User: The target chain ends in a cysteine, on a loop beside a patch of strands where a helical minibinder sits. The protein is a DUF2642 domain-containing protein from Bacteroidota.

Target: MDSRITLQVDTSFLEILESCLQQEAKVHLLIDENGLVRMEGLIDGIYKDASGTYIELKEGRRVVISTIVAVNGIFRPEYGEC

Starting binder: SELEELIEELEEIVEILEILAENIDENAVPEEMMRRLRRFLRRAKRVISEIKNGNVGGMSEEEVIEEVKKLLKQAKIFIQKILHFLDIYLDQNQ

Backbone model:
């Protein structure tokens, strides 16, 4: 994977997630946690630390943006072909 | 055997995916994804039939098991993608 391409997708996801946070809109996620896992909920906040950017859902769940495969039906390119 | 168990699992998931493909509202899931799903289902059913009939083209049992595991992984991904879109669709059409 070209690191430039991966960075672009993470920025696009961040824009979608920031919009959902601001609008208090439910977000639908597909996450790669040793297989695809579906999650949904309201975002409590978006944070950045030394290991990367992550969100916290209001139920306390933390999701690192690099593990996200899809946000609201918008997929990373490598998963859109399956 | 391991192969028999994997084939049974694949058949069950293929049946679930066929039911989903026949019953999902045309507006719930992108058309391109449905076309890819139908192509996948035709391939999976053909592979299952060939394995059951012994037509494995000189593949070892280990190679057949790995092919079936790849199909299972793909089928499980399709299920999660379809459910992802259905969740979005149902939220939008309360």
């Amino acid at each position: 994977m070209d690191s430039r391409i991966t960075l672009q997708v993470d920025t696009s996801f961040l824009e979608i997630l920031e919009s959902c946070l601001q609008q208090e809109a439910k977000v639908h996620l597909l996450i790669d946690e040793n297989g695809l896992v579906r999650m949904e909920g309201l975002i409590d906040g978006i944070y950045k630390d030394a290991s990367g950017t992550y969100i916290e859902l209001k139920e306390g769940r933390r999701v690192v943006i690099s593990t996200i495969v899809a946000v609201n039906g918008i997929f990373r390119p490598e998963y859109g072909e399956c | 055997s391991e192969l028999e168990e994997l084939i049974e699992e694949l058949e069950e998931i293929v049946e679930i995916l066929e039911i989903l493909a026949e019953n999902i509202d045309e507006n719930a899931v992108p058309e391109e994804m449905m076309r890819r799903l139908r192509r996948f289902l035709r391939r999976a059913k053909r592979v299952i039939s060939e394995i059951k009939n012994g037509n494995v083209g000189g593949m070892s049992e280990e190679e057949v098991i790995e092919e079936v595991k790849k199909l299972l992984k793909q089928a499980k991904i399709f299920i999660q993608k379809i459910l992802h879109f259905l969740d979005i669709y149902l939220d939008q059409n309360q």

How does the binder sit?

Advisor: Its helix 3 lies across the strands and neighbouring loops, while helix 2 reaches toward the target's tail. All structures and binding effects here are computed, with nothing measured. Each variant is built on the running best and compared with it.

User: Binder K81, in helix 3, packs against target F75 and C82 and hydrogen-bonds to the Y79 backbone. What does K81->P do?

Advisor: Predicted binding is greatly reduced, and no reliable pose emerges. Proline lacks a backbone NH and probably disrupts the helix.

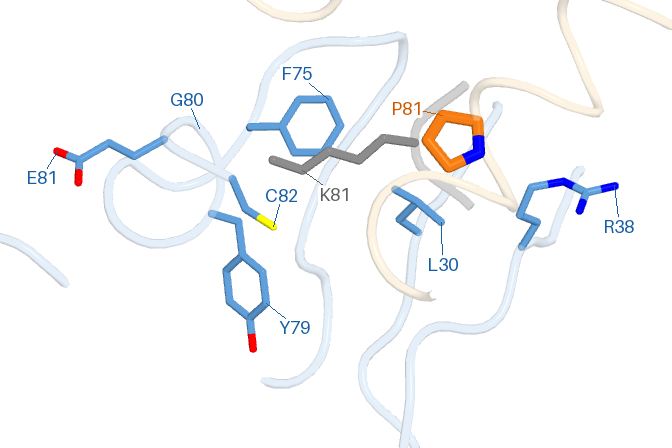
K81->P laid onto the earlier pose near target F75, Y79 and C82, with the old side chain gray, the new one orange and target residues blue. Each close-up shows one of several predicted models, with close polar atoms joined by dashes; the discussion ignores those that don't recur across predictions.

User: And K81->V with L83->W? Binder L83, also in helix 3, rests against target R38.

Advisor: Predicted binding is essentially unchanged, so the starting design stays. V81 keeps only the F75 contact, and W83 still meets R38. Both may be tolerated, or their effects may cancel.

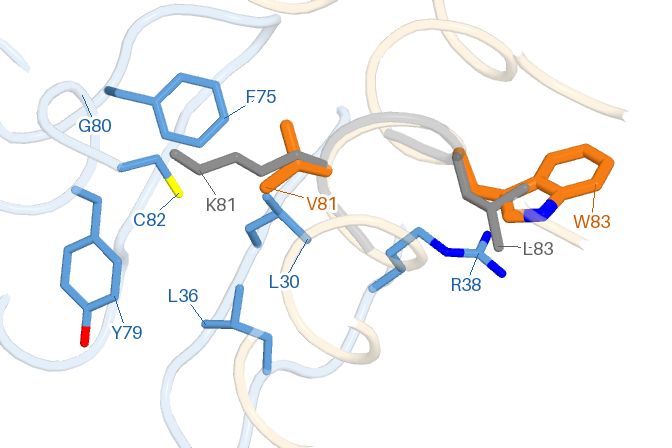
K81->V and L83->W with target L36, R38, F75 and C82.

User: What about L83->I alone, at that R38 contact?

Advisor: It is predicted to bind worse. I83 still touches target R38, so the contacts don't explain it, though branching close to the backbone may suit the helix less well.

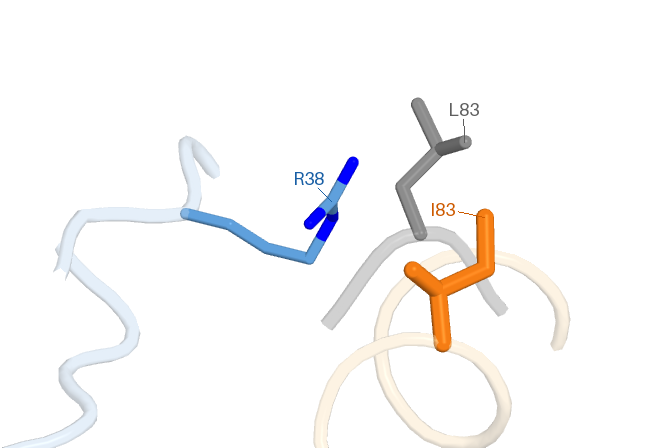
L83->I beside target R38.

User: Binder R43, in helix 2, has no persistent contact with the target. What happens with R43->K?

Advisor: Computed binding stays about level, and the mutation is not kept. Lysine preserves the charge and likewise makes no lasting contact.

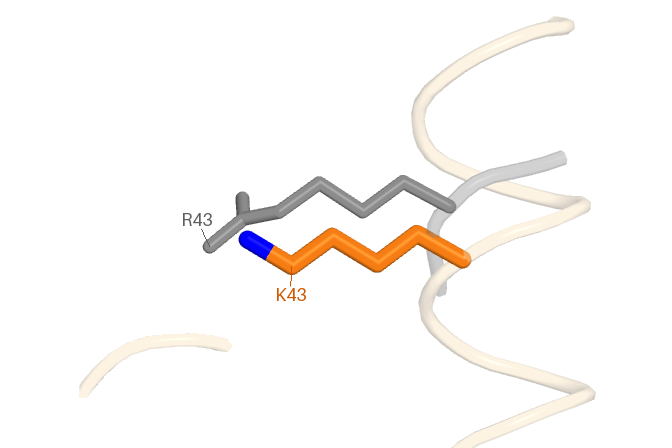
R43->K, with no target residue close enough to draw.

User: Binder I77, in helix 3, packs against target L36. How does I77->N fare?

Advisor: The modelled interface improves, making this the running best. N77 still lies against L36 and now hydrogen-bonds to its backbone, while binder K81 also gains contact with L36. The amide probably helps by satisfying a backbone group that isoleucine cannot.

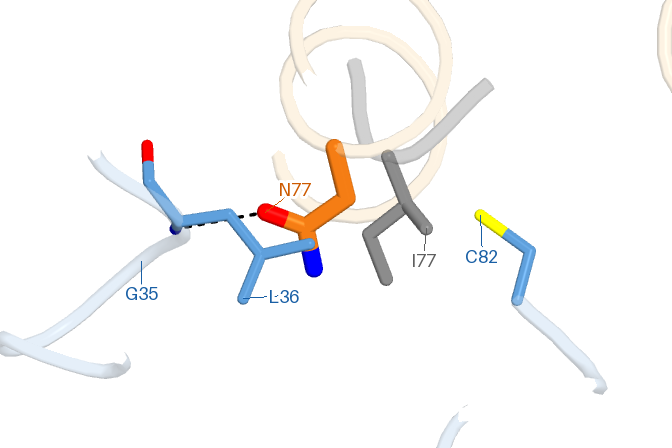
I77->N with target G35, L36 and C82.

User: What of I16->E with Q80->E? Binder I16, in helix 1, makes no regular target contact. Q80, in helix 3, touches target L36 and R38 and hydrogen-bonds to R38.

Advisor: The pair is predicted to destabilize the complex severely, leaving no trustworthy pose. Glutamate might seem suited to R38, but a charge could be costly beside L36, and E16 could disturb the binder's own core. The effects cannot be separated.

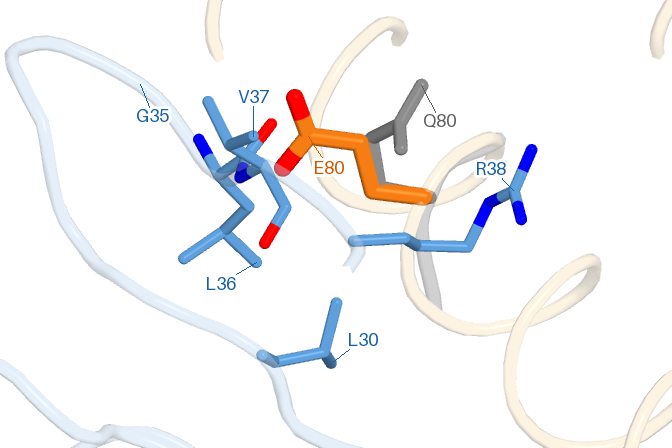
Q80->E laid onto the earlier pose near target L30, L36 and R38.

User: And Q80->L by itself, at the same spot between target L36 and R38?

Advisor: Computed binding goes down sharply. Leucine touches both but cannot hydrogen-bond to R38. Binder H84 gains contact with target A70, but binder N77 loses its backbone bond, K81 leaves target L36, and binder R36 leaves target E81. Glutamine's amide seems to help hold this region in place.

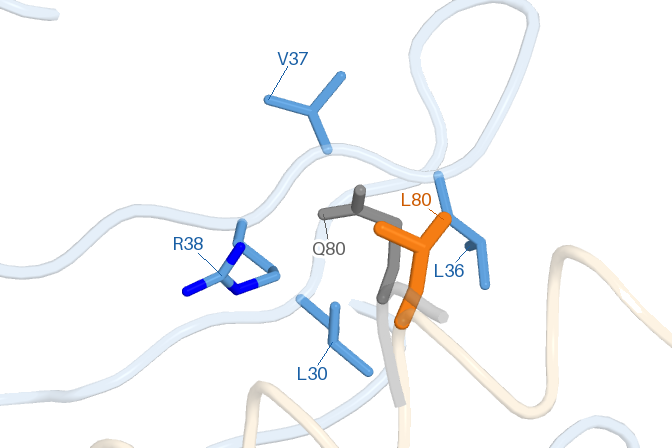
Q80->L with target L30, L36 and R38.

User: How about L83->Q with D91->W? Binder L83 meets target R38. D91, late in helix 3, forms a salt bridge with target K26 and a hydrogen bond with H28, close to the like-charged E40.

Advisor: This variant is predicted to bind far worse, with no dependable pose. Tryptophan cannot keep the salt bridge, a plausible cause, but Q83 may contribute too.

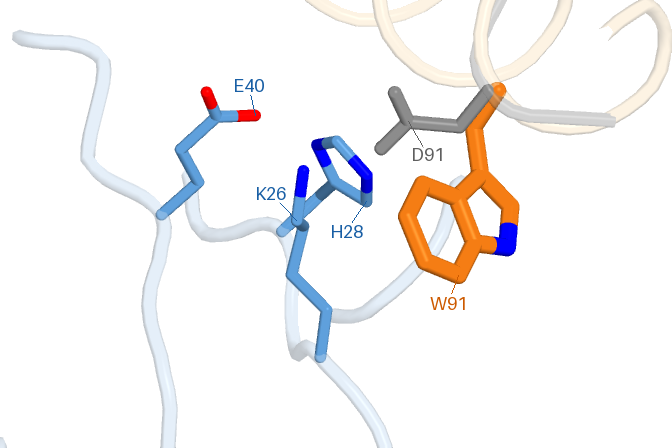
D91->W laid onto the earlier pose near target K26, H28 and E40.

User: Binder K81 now touches target L36 and F75 and bonds to the Y79 backbone. What does K81->E do?

Advisor: Predicted binding is heavily reduced, and the binder's placement becomes uncertain. A carboxylate probably fits poorly among nonpolar side chains, and may be repelled by the target's acidic tail.

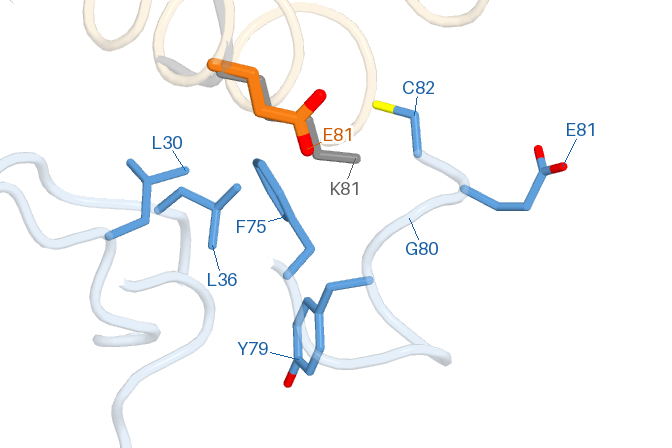
K81->E laid onto the earlier pose near target L36, F75, Y79 and E81.

User: Binder I88, in helix 3, sits against target H28 and N72. What comes of I88->A?

Advisor: The modelled interface deteriorates greatly. Alanine reaches N72 but not H28, and binder H84's added contacts with target R38 and A70 do not compensate. Isoleucine's bulk is probably needed to fill this space.

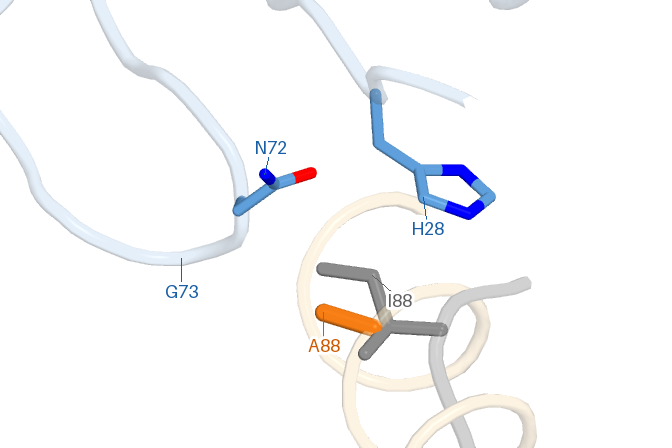
I88->A with target H28, N72 and G73.

User: And K81->M with Q92->L? Binder K81 has those contacts with target L36, F75 and Y79, while Q92, near the end of helix 3, has no stable ones.

Advisor: Together they are predicted to stabilize the complex, and both join N77 in the running best. M81 gives up the hydrogen bond but nestles against target L30, L36 and F75, while L92 makes no lasting contact. A flexible nonpolar chain plausibly suits this patch, though neither mutation is tested alone.

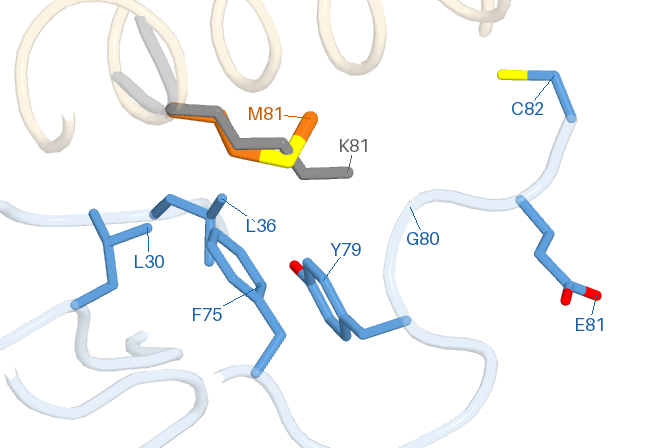
K81->M with target L30, L36, F75 and Y79.

User: Binder D91 still pairs with target K26 and bonds to H28, near E40. What about D91->L?

Advisor: Computed binding drops steeply. Leucine only grazes H28, and both polar interactions are gone. They appear to be worth more than any relief of repulsion from E40.

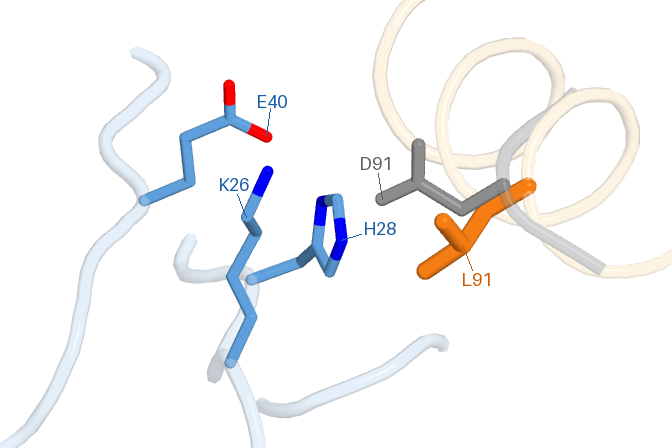
D91->L with target K26, H28 and E40.

User: What about K73->R with L83->K? Binder K73, in helix 3, brushes target N34 and G35, and L83 lies against R38.

Advisor: The variant is predicted to bind worse. R73 holds no consistent contact, and K83 still touches R38 but brings a positive charge next to it. Repulsion is a reasonable guess, although either mutation could be responsible.

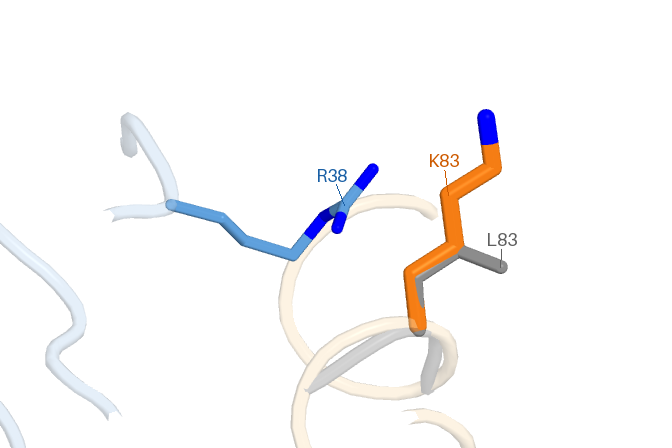
L83->K beside target R38.

User: Binder M33, in helix 2, makes only glancing contact with target F75. What does M33->R do?

Advisor: Predicted binding is improved, and R33 is carried into the running best. It packs against target F75 and C82 and hydrogen-bonds to the C82 backbone. Binder M81 also gains C82 while losing target L36. Arginine's reach and positive charge probably suit the target's acidic chain end.

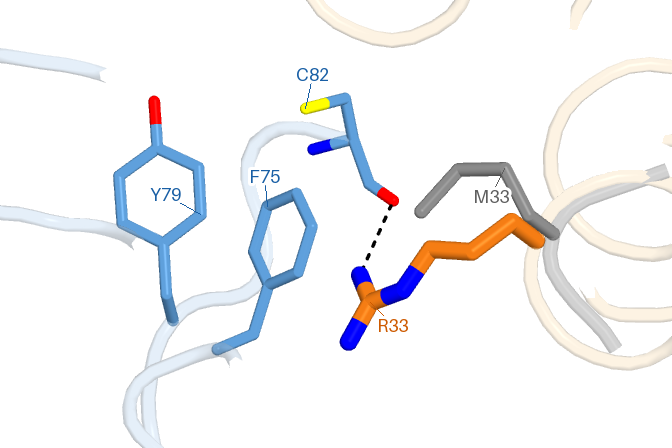
M33->R with target F75, Y79 and C82.

User: Binder F78, in helix 3, also packs against target C82. How does F78->L fare?

Advisor: Computed binding goes down. Leucine scarcely reaches C82, and binder K73 loses a hydrogen bond to target N34. The broad ring probably supports the tail better.

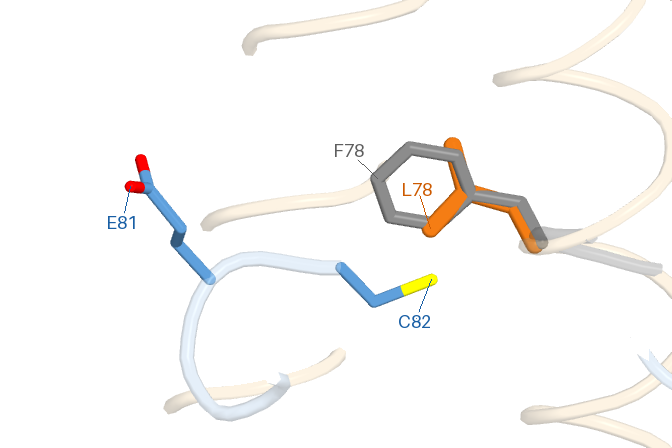
F78->L with target E81 and C82.

User: Binder D87, in helix 3, forms a salt bridge with target R38, close to the like-charged E40. And D87->P?

Advisor: It is predicted to bind much worse, and no credible pose is found. Proline removes the charge and probably distorts the helix, so this does not show how much the salt bridge itself matters.

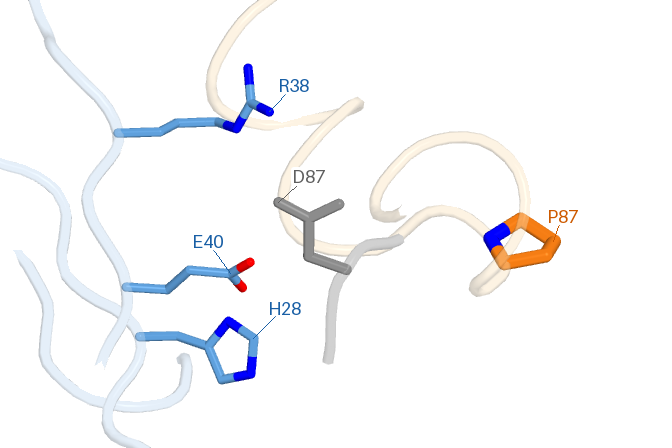
D87->P laid onto the earlier pose near target H28, R38 and E40.

User: Which design comes out best overall?

Advisor: The one carrying M33->R, I77->N, K81->M and Q92->L. It is predicted to bind far better than the start, and its modelled interface is confident.

Final binder: SELEELIEELEEIVEILEILAENIDENAVPEERMRRLRRFLRRAKRVISEIKNGNVGGMSEEEVIEEVKKLLKQAKNFIQMILHFLDIYLDLNQ

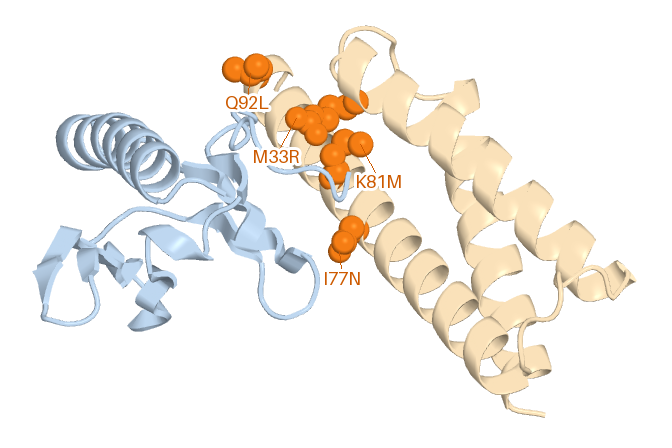
The final complex, with the target pale blue, the binder pale orange and side chains that differ from the start as orange spheres.

User: So what does this target want from a binder?

Advisor: The predictions favor an unbroken helix 3 with polar groups placed among packing side chains. At binder position 77 they favor an amide that bonds to the target's L36 backbone, at 80 a glutamine for target R38, and at 91 an aspartate for target K26 and H28. Binder D87 also pairs with R38, though only proline is tried in its place.

For packing, they favor isoleucine's bulk at binder 88 against target H28 and N72, leucine at 83 against R38, and phenylalanine at 78 against C82. Methionine at 81 appears to suit target F75, although it arrives together with L92. From helix 2, arginine at 33 is favored for reaching the target's chain end. Binder H84, lying on target H28, L29 and L30, and F85, on G73 and F75, are central but never varied.

The predictions argue against proline within helix 3, glutamate at binder 81, leucine in place of the polar residues at 80 and 91, smaller side chains at 78 and 88, and isoleucine or, less certainly, a positive charge at 83.